Designing a nanobody against the Providencia crAss001_48 related protein

The target is the crAss001_48 related protein from Providencia, possibly a single domain of it: MKNRNQQLLNDSALLDLRIRYLVKFIQSRVYQKLPDSEKGLFESQLYSMKTLSSILKMRVDIVNSGK

The starting nanobody, numbered sequentially along its chain: QVQLVESGGGLVQAGGSLRLSCAASGRTDSIFNMGWFRQAQGKEREFVATIAWFSTFTYYTNSVKGRFTISRDDATNTVYLQMNSLKPEDTAIYYCAADTDPSDLLARDEGQYAYWGQGTQVTVSS

Structure prediction before any mutation:
């Protein structure tokens, strides 16, 4: 509930912003022109980032429940 | 190669407004993000705002939210920074920068930007 808890909240929020950025990029015409190998890496990156975001949100829930 | 030229800096009274421009030339089809940074005398250069070249996604440092607006004109390859409600602490050299690496998602770090303009001085008098 001190600086570590605030850092967890900040890290979760920043990750969500980066997820939104990447989703917008994947929907763009610039992305459509990339080689399939690069597209695969971005899609895997998005999947991994969403998984991490879910984990960070579960950690936030533990903190908020009184730990 | 990308070349960037800033303009629009100057002296303005607190509460006033300025619009900075950054004209991009050269390999502008390689630009992924455009950003503004600033450096006050004796301080580290700091992130101000970024705009994604592939969409309308923008992001601002907290101290300028609601006062500064980043925008672009695709026809002229120009990025703008509209600065309103200026404060003396906004006094700095303002730099335009371009990021050409599509793996830089939300590019907030100066190390992510490969190309830089010469800078334009903004001075806000109290």

All structures and binding outcomes here come from computation, and none has been measured.

What happens with D104->Y in the binder's CDR3, where the aspartate only grazes target Y21? The candidate is expected to be a weaker binder than the starting design, which stays. It has no reliable modelled pose, and so faint an original contact does not explain the loss.

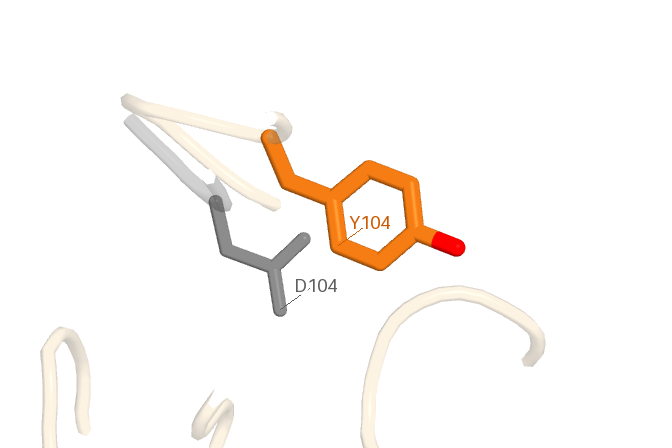
D104->Y, with no target residue near enough to draw; close-ups show the old side chain in gray, the new in orange and target residues in blue. Here and below, any dashes link polar atoms that lie close in one sampled model; the text goes by what most predictions agree on, which may be fewer bonds.

What about R108->I in CDR3, replacing an arginine that rests on target L14 near target R18? Predicted affinity is higher, making this the best design so far. Isoleucine keeps the L14 contact, and removing a positive charge beside R18 probably relieves repulsion. Binder L106 also gains a backbone hydrogen bond to R18, while binder F32 and N33 gain packing against target V30 and Y21, respectively.

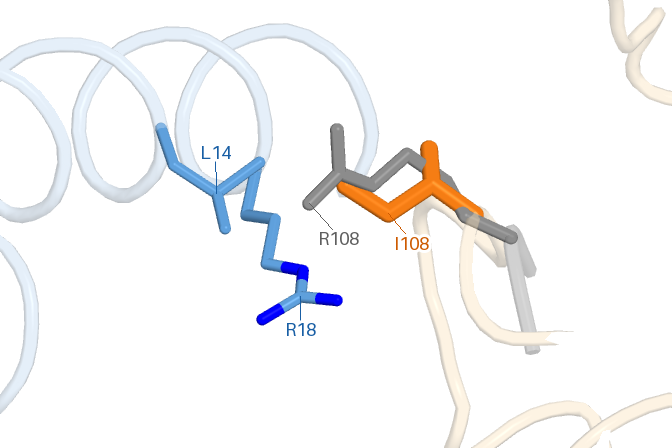
R108->I with target L14 and R18.

How does P102->V fare in CDR3, where proline lies against target F25 and F42? Computed binding goes down sharply, and no dependable pose emerges. Valine is also small and nonpolar, so the proline ring's shape or its restraint on the backbone may be what matters.

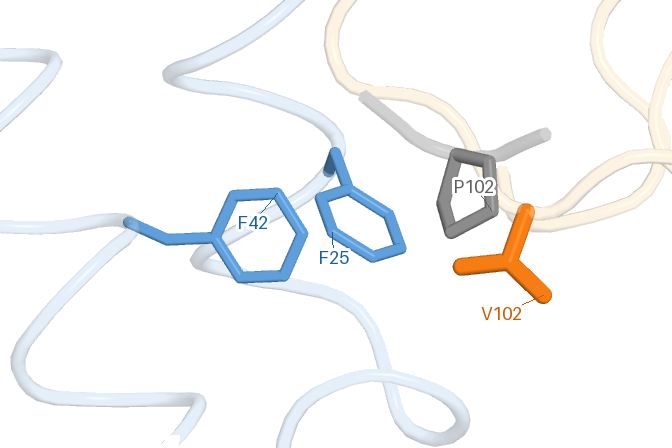
P102->V with target F25 and F42.

Suppose N33->W, A52->I and P102->M come together? Binder N33 in CDR1 hydrogen-bonds to target Y21, A52 in CDR2 touches that same tyrosine, and P102 meets target F25 and F42. The combination is predicted to be strongly deleterious, and its placement is uncertain. Three larger side chains may crowd the interface, but none can be singled out.

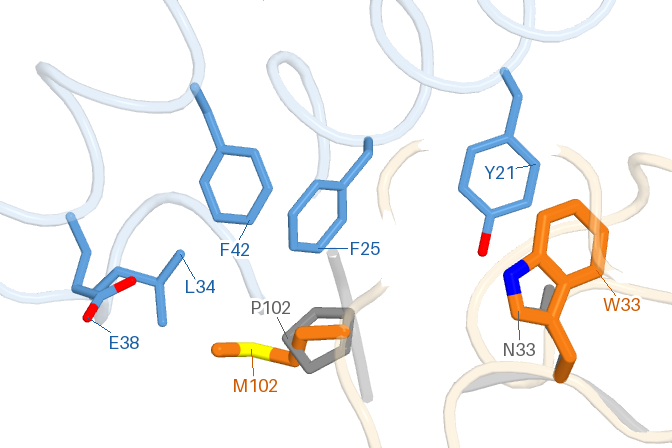
P102->M and N33->W laid onto the earlier design's pose, with target residues including Y21, F25 and F42.

And Y59->P with D104->L and I108->L? Binder Y59 in CDR2 contacts target L17, D104 has no consistent partner, and I108 contacts target L14. Predicted affinity is far lower, with no trustworthy pose. Proline could distort the strand around position 59, though the effects cannot be separated.

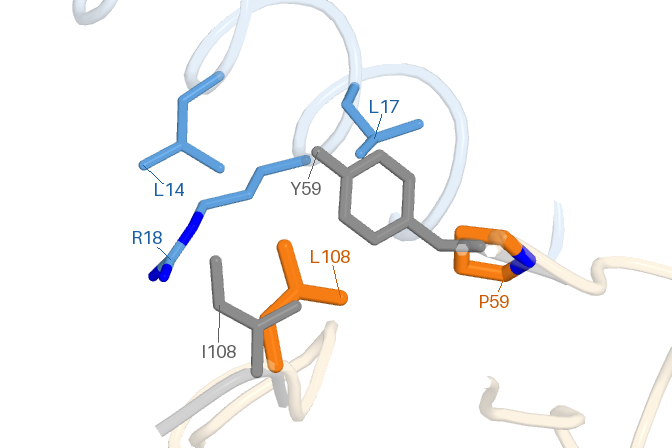
I108->L and Y59->P with target L14, L17 and R18.

What does A52->I do alone, at the alanine nestled against target Y21? This candidate is expected to be a much weaker binder, and it cannot be placed with confidence. There is probably little room for more than a methyl group here, which could also account for the earlier triple substitution containing it.

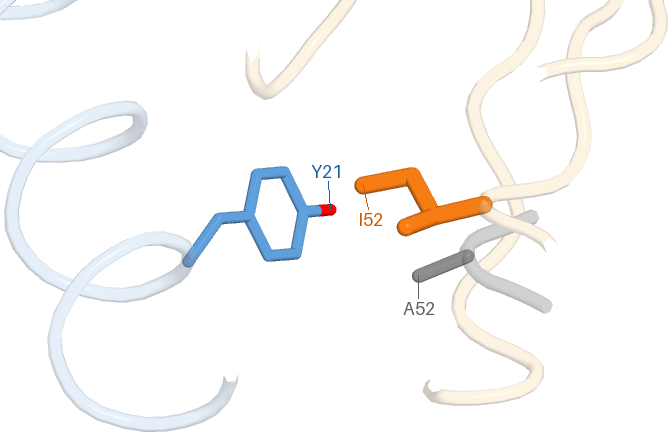
A52->I with target Y21.

What follows from D109->E, at a CDR3 aspartate that just brushes target R18? The substitution is predicted to be neutral and is not kept. Glutamate retains the charge but makes no lasting target contact, suggesting a peripheral position.

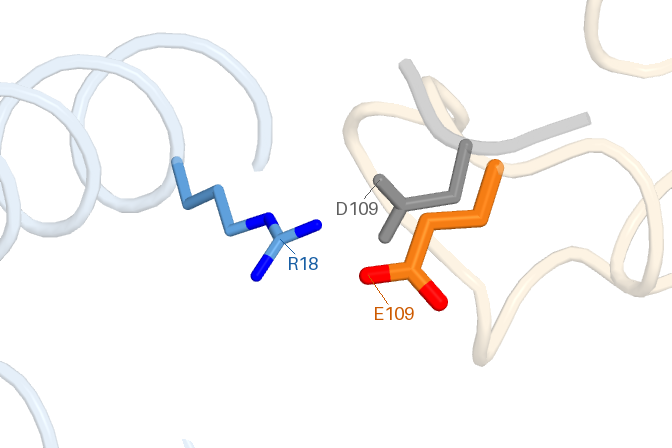
D109->E with target R18.

How does the binder respond to Y59->I, where tyrosine leans on target L17? Computed binding goes down, so tyrosine stays. Isoleucine still reaches L17, leaving no lost partner to explain the result. The broad aromatic ring may cover that leucine better or support the neighbouring binder loops.

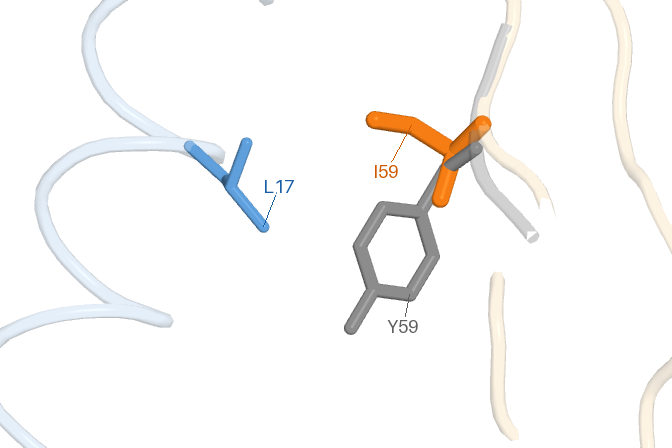
Y59->I with target L17.

What comes of A107->P, at a CDR3 alanine with no regular target contact? It is predicted to be beneficial and joins R108->I in the best design so far. Proline has no steady partner in this candidate either, but the backbone hydrogen bond from binder L105 switches from target Y21 to R18. The ring may hold the loop in a shape suited to the target helix.

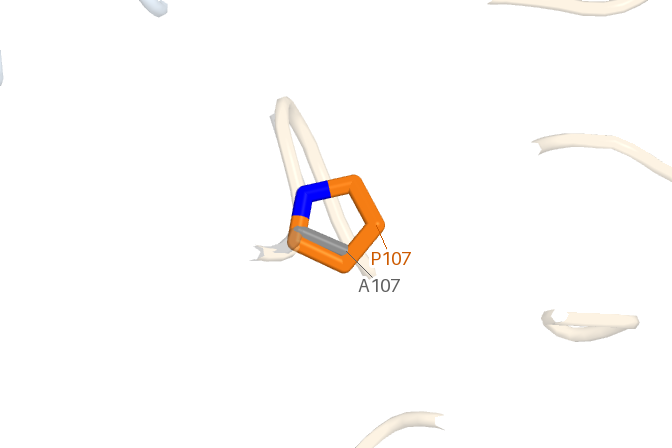
A107->P, with no target residue close enough to show.

What is the effect of N33->D, where the binder's asparagine both touches and hydrogen-bonds to target Y21? Predicted affinity falls steeply, and the pose becomes uncertain. The two side chains are almost the same size, so the likely cost is burying a charge or losing the amide's hydrogen-bond donor.

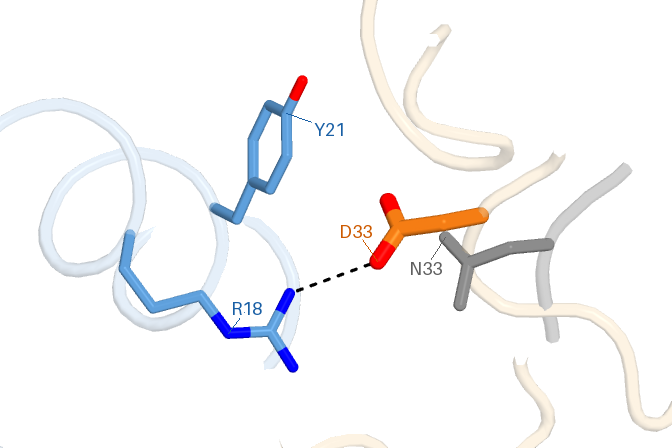
N33->D with target R18 and Y21.

Next, what of L106->F? This CDR3 leucine sits against target L17, R18 and Y21, with a backbone hydrogen bond to R18. A much weaker binder is expected. Phenylalanine keeps those neighbours and adds target L14, but the hydrogen bond disappears and binder A52 loses touch with Y21. The larger ring seems to push the interface out of alignment.

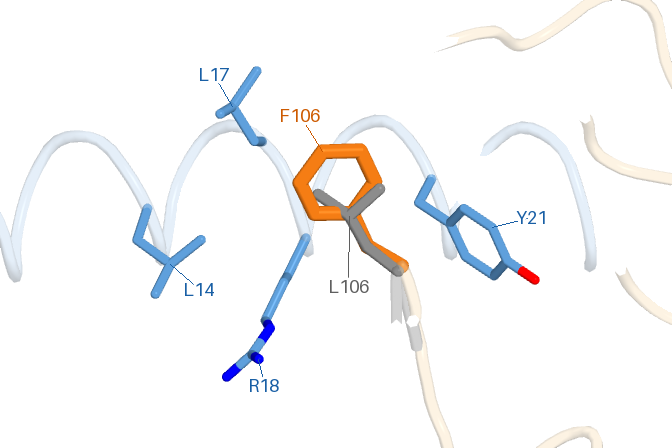
L106->F with target L14, L17, R18 and Y21.

Where does S103->Y lead, given that this CDR3 serine scarcely reaches target F42? Computed binding goes down. Tyrosine lies against target E38 and F42 and hydrogen-bonds to E38, but binder P102 loses its contact with target F25. The new interactions at the edge may come at the expense of a more valuable one.

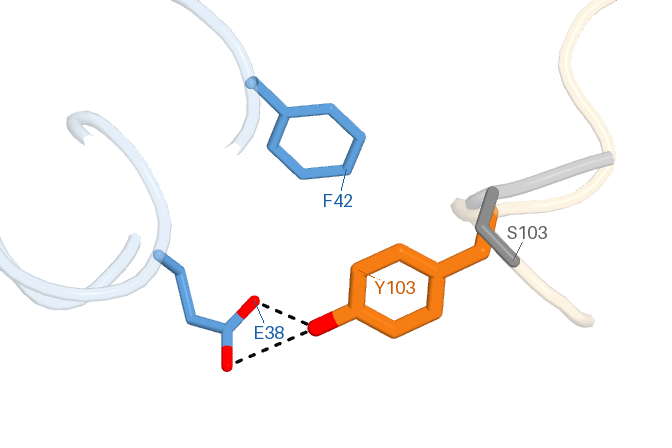
S103->Y with target E38 and F42.

How about L106->I, at the leucine that meets target L17, R18 and Y21? Predicted affinity is essentially unchanged, and leucine is retained. Isoleucine preserves those contacts and the backbone bond to R18, probably because it is similar in size and character. Elsewhere, binder F57 gains target K24, binder I108 loses target L14, and the backbone bond from binder L105 returns to Y21.

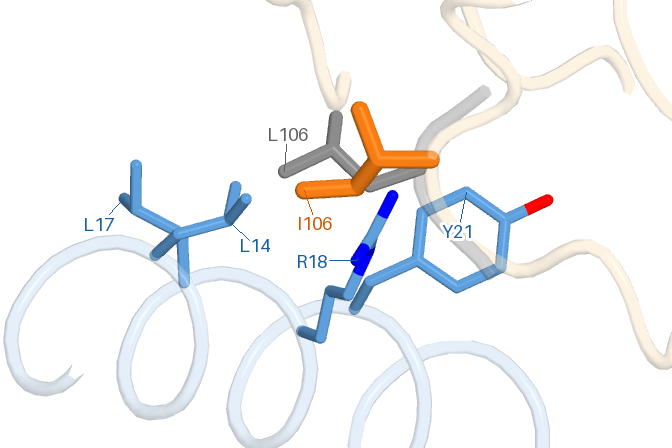
L106->I with target L14, L17, R18 and Y21.

What results from P102->Q, with the binder's proline now resting on target F25? The substitution is predicted to be highly deleterious and yields no reliable pose. A polar amide is an unlikely match for this aromatic surface, but nonpolar valine fared poorly too, so losing the proline ring is the more plausible common cause.

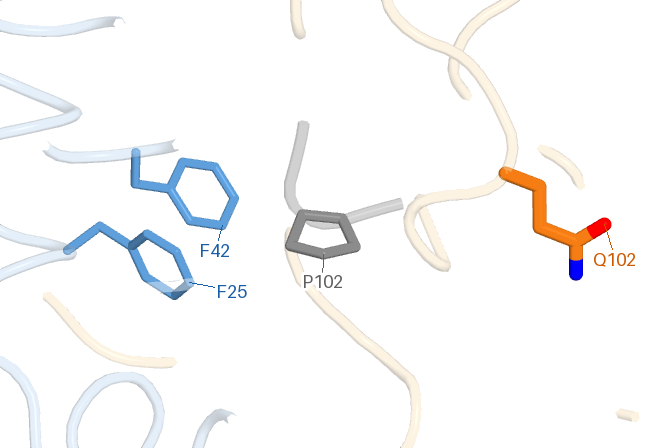
P102->Q laid onto the earlier design's pose, with target F25 and F42.

What if F32->M, D99->G and I108->L are combined? Binder F32 in CDR1 touches target F25 and V30, D99 in CDR3 has no stable target contact, and I108 touches target L14. Computed binding goes up, and all three enter the best design so far. Methionine keeps only F25, glycine has no steady partner, and leucine just skims L14 and R18. These contacts do not explain the gain, and no single substitution can take the credit.

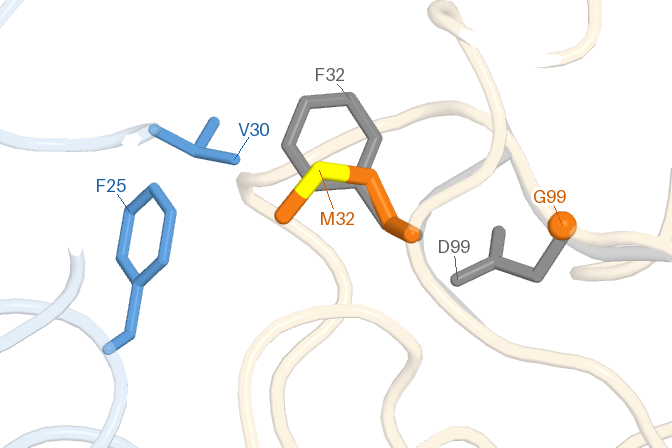
F32->M and D99->G with target F25 and V30.

How does L105->Y turn out? This CDR3 leucine contacts target Y21, L22 and M49, and its backbone hydrogen-bonds to target R18. Predicted affinity is much lower. Tyrosine touches R18, Y21, Q45 and M49 but loses L22 and the hydrogen bond, suggesting it is too bulky to settle where leucine does.

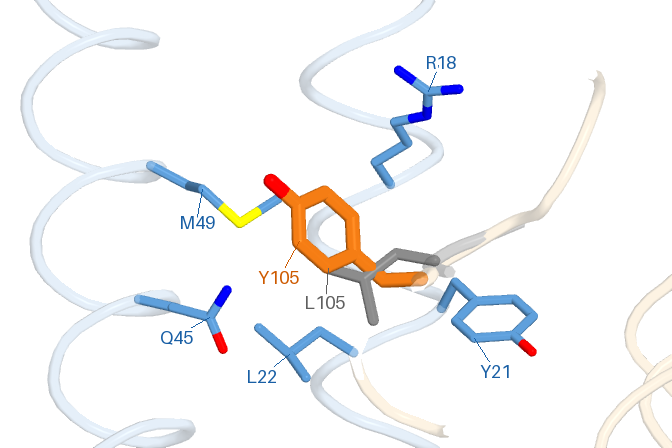
L105->Y with target R18, Y21, L22, Q45 and M49.

And L106->G, removing the binder side chain that lies against target L17, R18 and Y21? The candidate is expected to be a far weaker binder. Glycine barely reaches Y21 and the backbone bond to R18 is gone, although binder S103 gains contact with target F42. An unfilled space and a looser loop are the likely costs.

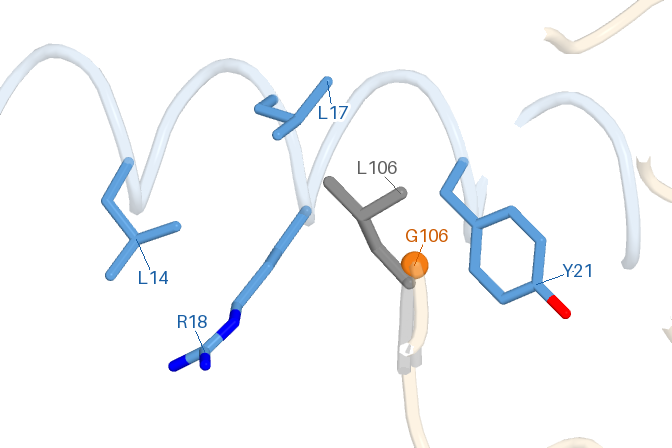
L106->G with target L14, L17, R18 and Y21.

The best design overall carries F32->M, D99->G, A107->P and R108->L. It has a confidently modelled interface and is predicted to bind far more strongly than the starting nanobody. Its sequence is: QVQLVESGGGLVQAGGSLRLSCAASGRTDSIMNMGWFRQAQGKEREFVATIAWFSTFTYYTNSVKGRFTISRDDATNTVYLQMNSLKPEDTAIYYCAAGTDPSDLLPLDEGQYAYWGQGTQVTVSS

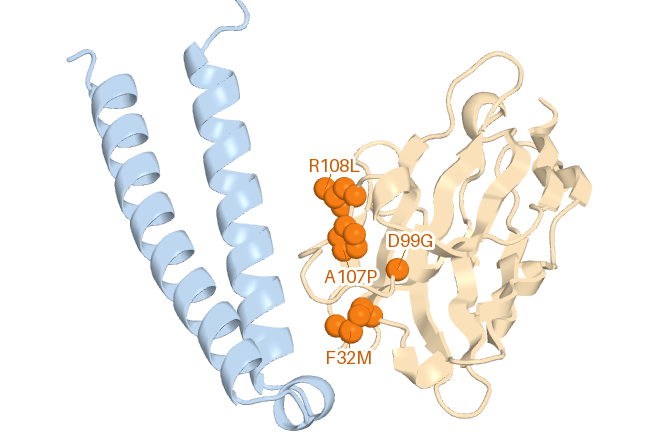
The final complex, with the target in pale blue, the binder in pale orange and side chains that differ from the start as orange spheres.

Taken together, the predictions favor a close, largely nonpolar fit around the helical target surface centred on Y21. That tyrosine is surrounded by binder N33, A52, F54, F57, L105, L106 and, in the final design, P107. Binder F54 and F57 also reach target F25 and R20, respectively, but neither was varied.

The preferred binder side chains are a neutral amide at 33, a small alanine at 52, tyrosine at 59 against target L17, and proline at 102 against target F25 and F42. Leucine suits 105, and either leucine or isoleucine suits 106, with both backbones hydrogen-bonding to target R18 in the final design. Proline at 107 and an uncharged aliphatic residue at 108 are also favored.

The predictions argue against a positive charge beside target R18, aspartate at binder position 33, extra bulk at 52, replacing P102, and glycine at 106. They also disfavor the aromatic rings tried at binder positions 103 through 106, even when those reach additional target residues.